# Side-chain swaps in a minibinder against a cytochrome c

A phenylalanine juts from a hydrophobic helix of the target, a cytochrome c from Methylothermaceae, and the starting design gathers its N-terminal side chains around it. That design is a four-helix minibinder of 83 residues. Every structure and binding effect described here comes from computation, and none has been observed in an experiment.

Target sequence: MNEARYSQSVFSQYQGRIAMTPKVFLFTGMLITVFGNALADVKEVVAYRQGVMKANAGHMAALKATLIGGQKQFLSQAVIHGEAIQKLAGSIPDMFPPGSTHRKSKATEAIWRNFEDFSAKAKNLERLAGEFVQAAKSGDEAAMTAAFKKLGKEGCSACHEAYRKD

Starting binder: MLEAMLRAFRDDPGLAVYVFSKLADAWRRELEASGGRNRRMRRLFRRFEAAFREFERRFYQARSEDDQFRLARDFLRYYLRNF

In silico complex, binder last:
Amino acid sequence: MNEARYSQSVFSQYQGRIAMTPKVFLFTGMLITVFGNALADVKEVVAYRQGVMKANAGHMAALKATLIGGQKQFLSQAVIHGEAIQKLAGSIPDMFPPGSTHRKSKATEAIWRNFEDFSAKAKNLERLAGEFVQAAKSGDEAAMTAAFKKLGKEGCSACHEAYRKD
Amino acid sequence: MLEAMLRAFRDDPGLAVYVFSKLADAWRRELEASGGRNRRMRRLFRRFEAAFREFERRFYQARSEDDQFRLARDFLRYYLRNF
Repeated sequence: MNEARYSQSVFSQYQGRIAMTPKVFLFTGMLITVFGNALADVKEVVAYRQGVMKANAGHMAALKATLIGGQKQFLSQAVIHGEAIQKLAGSIPDMFPPGSTHRKSKATEAIWRNFEDFSAKAKNLERLAGEFVQAAKSGDEAAMTAAFKKLGKEGCSACHEAYRKD
Repeated sequence: MLEAMLRAFRDDPGLAVYVFSKLADAWRRELEASGGRNRRMRRLFRRFEAAFREFERRFYQARSEDDQFRLARDFLRYYLRNF
């Protein structure tokens, strides 16, 4: 029995009560359950996407040390960093369900006011990371450096300037 | 429980959007698990979802947290009255 069937079994118990005052018990019970979970869930959703953003920042820092900081012994690893950013970027919109913010979150409400544009910026970040991956596979350091700078400016900073509080 | 919800929504009005969004997800999953056979439940869900989408739209257009709280309070009252 999987998680979905267990959850549905709990709903079936509530629905058994529905025979007496079904509308009130079903909908009120669902609200109480969701509200009780939501207080903790929002903190964990914010923690999750902050972790993803820290991971991407770490990949960018490693690439900067390699390409700008002259640590060329790590050039062969650049593809791994670019692919990680690319894969994570494709899921960014899923990390921002409606109302998933609180006082410790750096996300602005502009994200949800302009979610289509926010999603387009995440898609652009994914594309720019893919362009960096292709440059890294070519072994052309000048192309890698140019793609890295474009990824940082047009991918990361452009989204942060529009949608992050700091 | 009502007082607790209102206090939470006043502290962080965005929590109301999250709560009702998750509530919509839970209803959708229940309807899918039943194969959509409960016609009354499906009609009620469509009314709830339409009202929630309008609440969400207004919430993100509001210019102050006080306005956002009033929208959340009014939507909670609407939900309790109608569902």

The phenylalanine is target Phe35, which shares a greasy stretch with Phe27, Met30, Leu31 and Ile32. The binder also covers the target loop running from Pro97 to Arg103 and reaches the helical residues Glu109, Trp112 and Arg113. Each variant is compared with the parent, meaning the best design so far, and all swaps are in the binder.

## p.Val19Trp + p.Met41Phe

Both swaps enlarge a hydrophobic side chain. Val19, in binder helix 2, rests against target Val34 and Phe35, while Met41, in helix 3, lies on target Phe27. Predicted affinity is much lower, and the parent stays.

Trp19 keeps the valine's partners and adds packing and a backbone hydrogen bond with target Leu31. Phe41 spreads over target Lys23, Val24 and Phe27. However, the pose shifts, and binder Leu23 and Trp27 lose target Met30. The extra bulk may disturb an already close fit, though neither swap can be blamed individually.

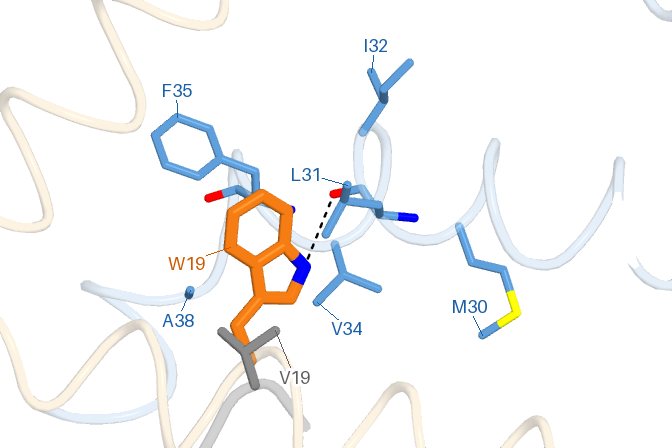
The p.Val19Trp swap beside target Leu31, Val34 and Phe35, with the old side chain in gray, the new one in orange and target residues in blue. In every panel, a dashed line is a polar contact in that particular model; some don't hold up in repeat predictions, and the text doesn't count them.

## p.Phe20Tyr + p.Phe83Leu

Phe20 in binder helix 2 touches target Leu31, and the C-terminal Phe83 touches target Phe27. The pair is predicted to be tolerated, without a gain that would displace the parent.

Tyr20 has no consistent partner on the target, whereas Leu83 holds on to Phe27 and adds Val24. Binder Leu80 picks up target Tyr14, and binder Leu44 loses Phe27. Gains and losses may roughly cancel.

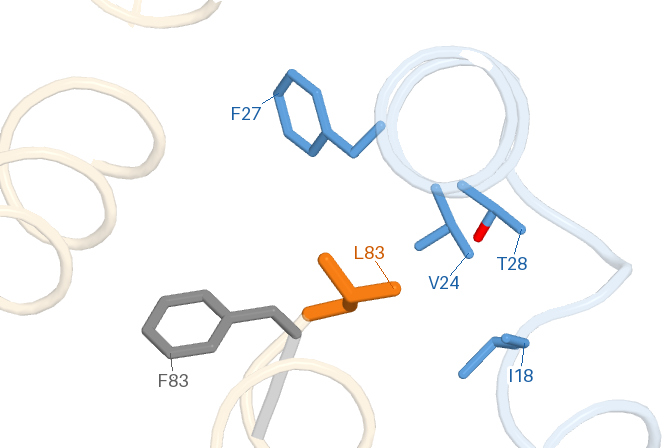
The p.Phe83Leu swap near target Val24 and Phe27, with the old binder laid onto the new pose.

## p.Tyr60Phe

Tyr60, in binder helix 3, hydrogen-bonds to the backbone of target Gly99 and leans on Trp112 and Arg113. Removing its hydroxyl leaves predicted affinity essentially unchanged, so the parent is kept.

Phe60 loses the hydrogen bond but sits against target Glu109, Trp112 and Arg113. The ring probably does most of the work here, since an exposed hydrogen bond often gains little over the bonds both partners could make with water.

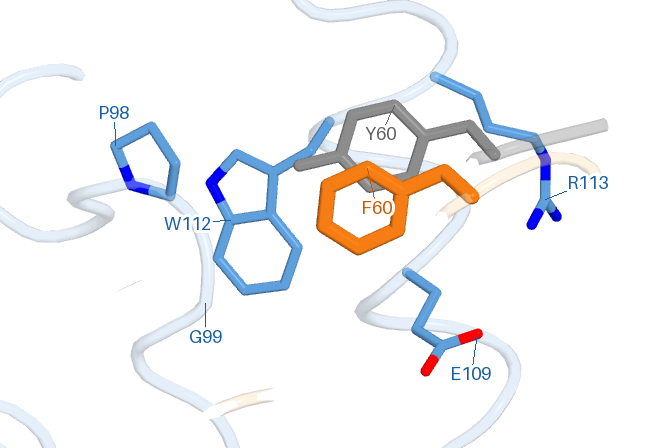
The p.Tyr60Phe swap among target Gly99, Glu109, Trp112 and Arg113.

## p.Glu30Arg + p.Tyr60Phe

The same hydroxyl removal now comes with a charge reversal at Glu30, a residue of binder helix 2 with no lasting target contact. Predicted binding is about level with the parent, and neither swap is retained.

Arg30 reaches target Leu26, Phe60 touches Glu109 and Trp112, and binder Met1 slips off Phe35. The arginine finds no acidic partner, which may be why the new charge makes little difference.

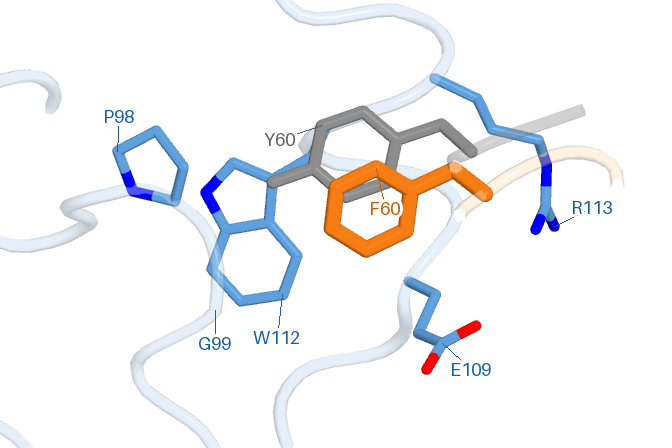
The p.Tyr60Phe swap in this variant, with target Glu109, Trp112 and Arg113 nearby.

## p.Met5Tyr + p.Arg40Asp

Met5, in binder helix 1, nestles among target Leu31, Ile32 and Phe35. Arg40, in helix 3, only grazes target Lys23. Together the swaps are predicted to impair binding severely, and both are dropped.

Tyr5 keeps Leu31 and Phe35 but misses Ile32, and Asp40 makes no stable contact. Binder Met1 also loses Phe35, and binder Tyr79 no longer packs against Phe27. A poor fit for the tyrosine is plausible, but this variant cannot separate that from the charge reversal.

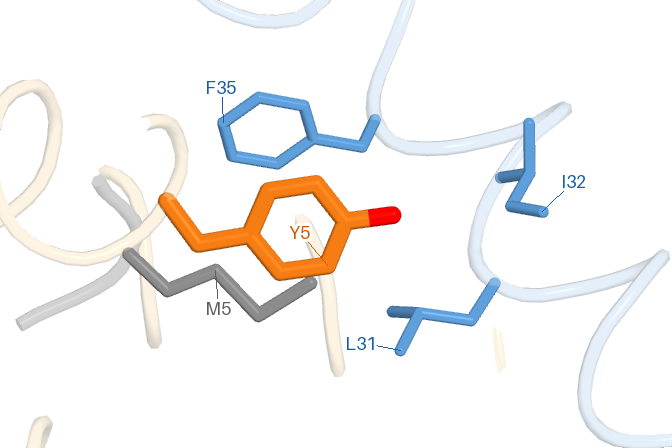
The p.Met5Tyr swap against target Leu31, Ile32 and Phe35.

## p.Lys22Ser

Lys22 in binder helix 2 just brushes target Val34. Shortening it to serine is predicted to be neutral, and the parent stands.

Ser22 has the same marginal contact, suggesting that neither the lysine's length nor its charge contributes much.

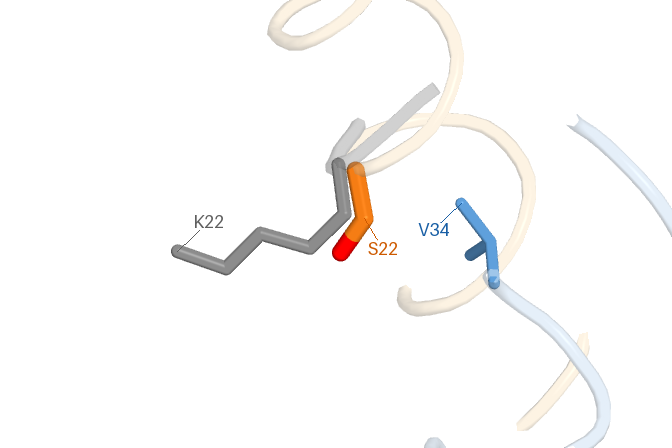
The p.Lys22Ser swap next to target Val34.

## p.Val17Asp + p.Ser21Val

These helix 2 positions face the target loop, with binder Val17 on Pro98 and Gly99, and binder Ser21 on Pro98. The combination is predicted to be highly damaging and is discarded.

Asp17 hydrogen-bonds to the Gly99 backbone but gives up Pro98, which Val21 still touches. Farther away, binder Met1 and Phe20 lose target Phe35 and Leu31, respectively. Stripping water from a carboxylate beside a proline could cost more than one hydrogen bond repays. Neither new residue is a good helix former either, so the cause remains open.

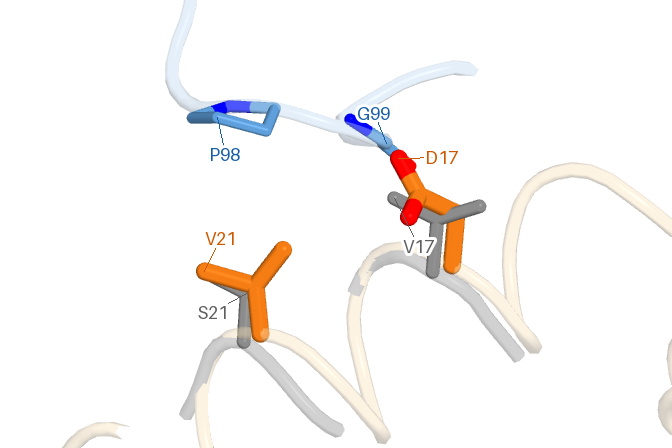
The p.Val17Asp + p.Ser21Val swaps facing target Pro98 and Gly99.

## p.Met5Tyr

Here binder Met5, the partner of target Leu31, Ile32 and Phe35, changes while Arg40 stays in place. Predicted affinity falls sharply, so the methionine remains.

Again Tyr5 misses Ile32, and binder Met1 comes off Phe35. The tyrosine alone is therefore enough for a large predicted loss, although that does not prove p.Arg40Asp harmless. A flexible methionine can probably follow this uneven hydrophobic surface in a way that a rigid ring with a polar tip cannot.

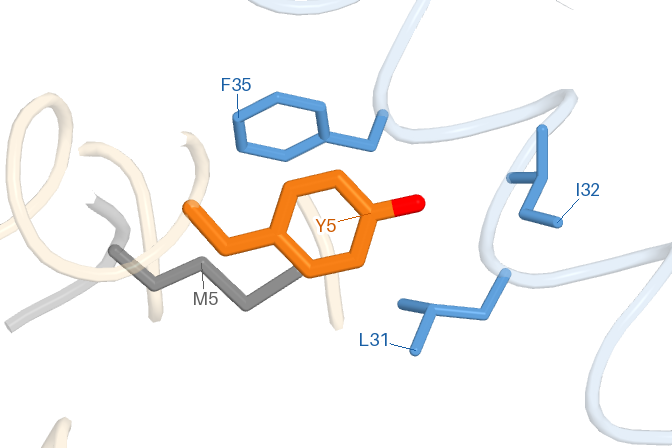
The lone p.Met5Tyr swap beside target Leu31, Ile32 and Phe35.

## p.Glu30Thr

Binder Glu30, which has no regular partner on the target, becomes a small uncharged residue. The swap is predicted to be tolerated but brings no advantage, and it is not kept.

Thr30 only skims target Met30. Taken with the arginine variant, this suggests a rim position that is fairly indifferent to charge.

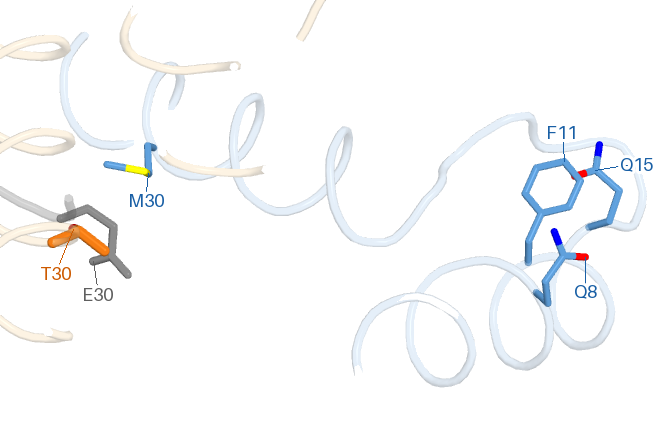
The p.Glu30Thr swap with target Gln8, Phe11, Gln15 and Met30.

## p.Glu56Phe

Glu56, in binder helix 3, makes only glancing contact with target Pro98. Phenylalanine here is predicted to improve binding, and this variant becomes the parent.

Phe56 packs properly against Pro98, with no other contacts gained or lost. Aromatic faces pair well with proline rings, so the likely benefit is that a nonpolar surface now covers a spot where a carboxylate offered little.

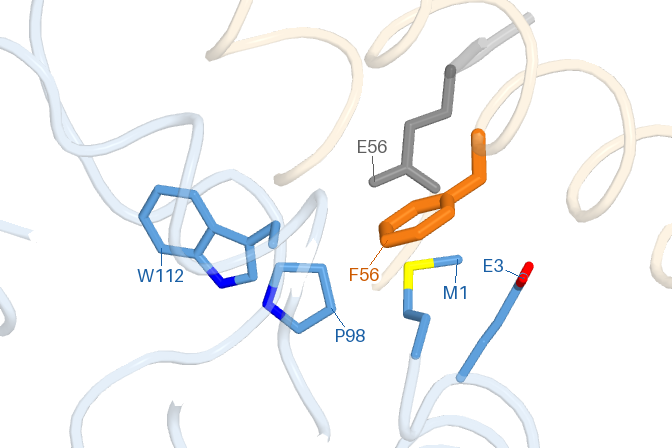
The p.Glu56Phe swap near target Pro98 and Trp112.

## p.Met41Leu

In the new parent, binder Met41 has just a faint contact with target Leu26. Predicted affinity hardly moves with leucine, so the parent carries on with Phe56 as its only swap.

Leu41 settles on target Phe27, and the pose shifts. The two side chains are similar in size and hydrophobicity, which may make them interchangeable here.

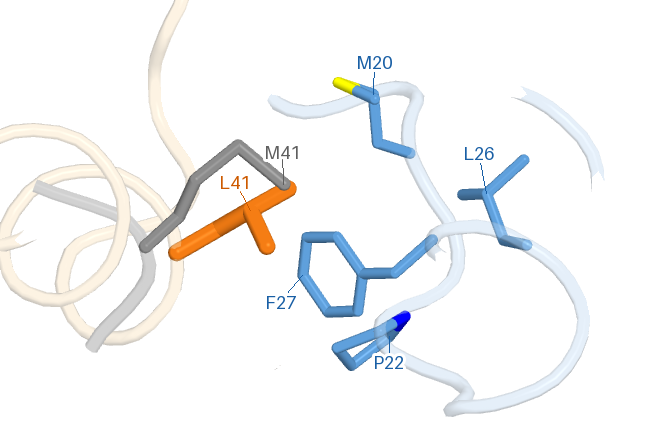
The p.Met41Leu swap near target Leu26 and Phe27.

## p.Arg29Lys

Arg29 in binder helix 2 does not steadily engage the target. This conservative swap makes no real difference to predicted binding and is left behind.

Lys29 stays clear of the target too. A salt bridge appears elsewhere, between binder Glu65 and target Arg103, without an evident net benefit.

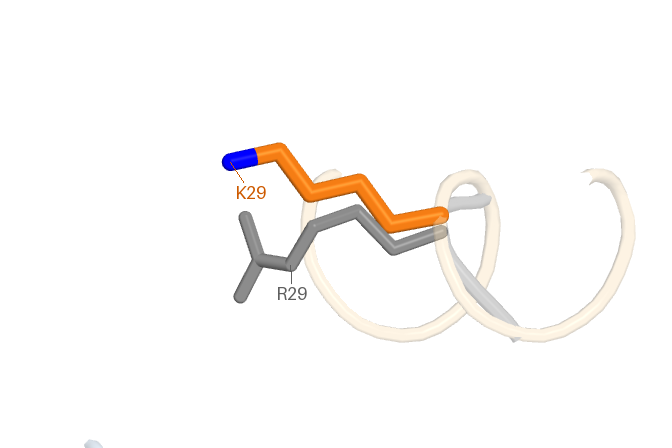
The p.Arg29Lys swap, with the old binder laid onto the new pose and no target residue close enough to draw.

## p.Tyr18Trp

Binder Tyr18, in helix 2, bridges two parts of the target, touching helical Ala38, Asp41 and Val42 along with Gly99 and Ser100 in the loop. With tryptophan, predicted affinity is lower, and the parent keeps its tyrosine.

Trp18 retains all those partners and adds target Val45 and Pro97. Meanwhile, binder Phe20 loses Leu31 and binder Ser21 loses Pro98. The larger ring may wedge its own helix slightly away from the target, so a side chain that touches more need not fit better.

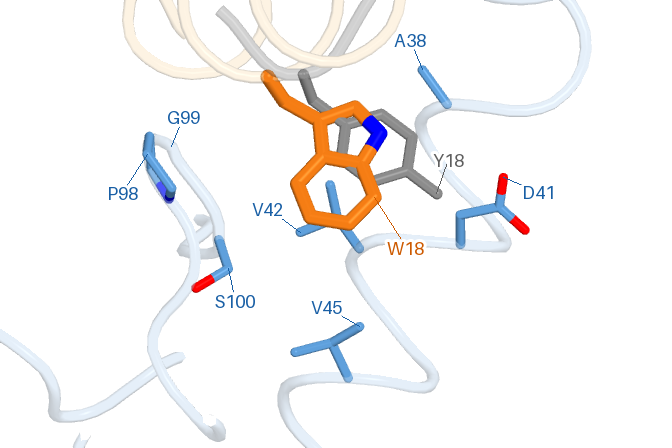
The p.Tyr18Trp swap between target Ala38, Asp41, Val42 and Val45 and the Pro98 to Ser100 segment.

## p.Gly14Asn + p.Ser21Tyr

Two small residues in binder helix 2 grow: Gly14, which scarcely meets target Gly99, and Ser21, which lies against target Pro98. The pair is predicted to be advantageous, and both swaps join Phe56 in a new parent.

Asn14 contacts target Thr101 and hydrogen-bonds to Glu109, while Tyr21 covers both Pro97 and Pro98. Binder Glu65 forms its salt bridge with target Arg103, and binder Phe20 lets go of Leu31. Another aromatic ring on proline and a well-placed amide are both reasonable explanations, but neither swap is tested alone.

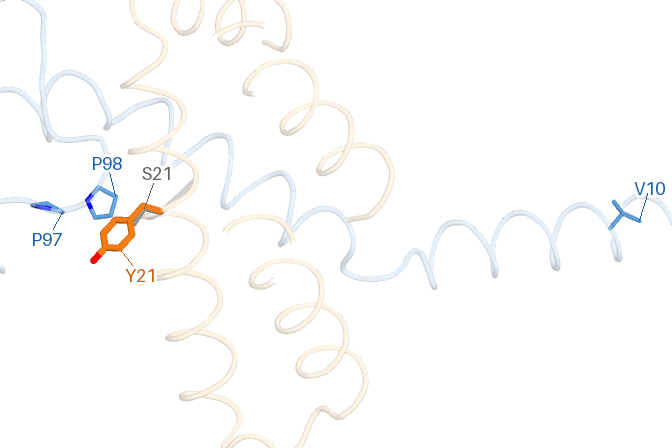
The p.Ser21Tyr swap near target Val10, Pro97 and Pro98.

## p.Met41Leu + p.Tyr60Phe

In this parent, binder Met41 touches target Phe27. Binder Tyr60 lies against target Glu109, Trp112 and Arg113 and no longer hydrogen-bonds to Gly99. Predicted affinity stays about the same, and the parent is retained.

Leu41 and Phe60 reproduce those contacts, consistent with the neutral result each gives separately.

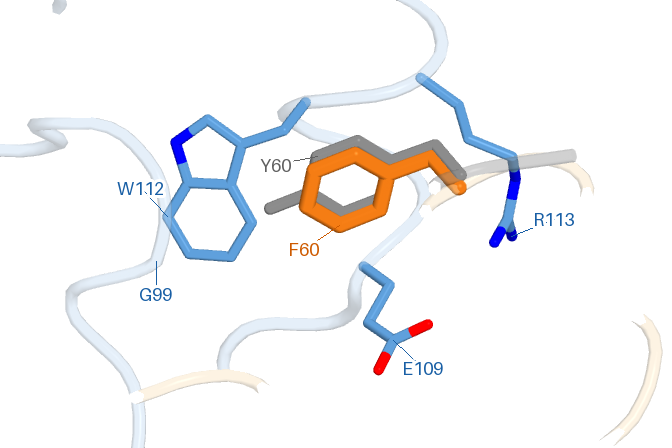
The p.Tyr60Phe swap on this parent, beside target Glu109, Trp112 and Arg113.

## The resulting design

The best design overall is p.Gly14Asn + p.Ser21Tyr + p.Glu56Phe. It is predicted to bind better than the starting design, and its interface is modelled with confidence.

Final binder: MLEAMLRAFRDDPNLAVYVFYKLADAWRRELEASGGRNRRMRRLFRRFEAAFREFFRRFYQARSEDDQFRLARDFLRYYLRNF

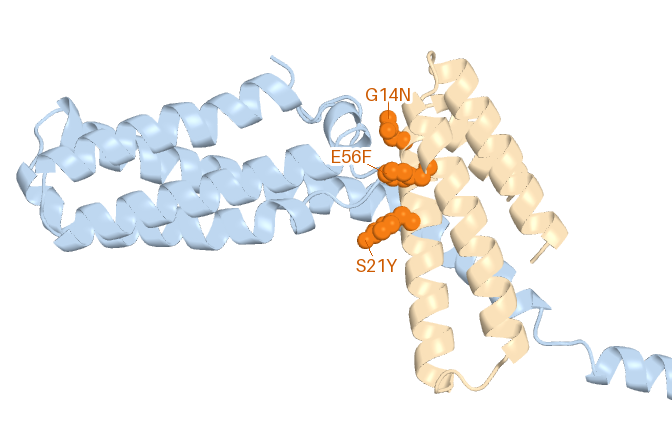
The final complex, with the target in pale blue, the binder in pale orange and the side chains that differ from the start as orange spheres.

## What this target wants from a binder

Along the target's hydrophobic helix, the predictions favor close-fitting nonpolar side chains. Binder Met1, Met5, Ala8, Phe9 and Val19 surround target Phe35, while binder Trp27, Met41, Leu44, Tyr79 and Phe83 cover target Phe27. Methionine is strongly preferred to tyrosine at position 5, position 41 accepts methionine or leucine, and position 18 suits tyrosine better than tryptophan.

The predicted gains come at the target's proline loop. Phenylalanine at binder position 56, against Pro98, has the clearest support. Tyr21 over both prolines and Asn14 bonded to target Glu109 are favored as a pair. At binder position 60, either tyrosine or phenylalanine serves against target Trp112, and the swaps tried at peripheral positions 22, 29 and 30 matter little.

Besides p.Met5Tyr and p.Tyr18Trp, the predictions argue against p.Val19Trp + p.Met41Phe and p.Val17Asp + p.Ser21Val. Overall, they favor adding aromatic surface where the target's prolines are thinly covered, and avoiding extra bulk where the binder already fits snugly.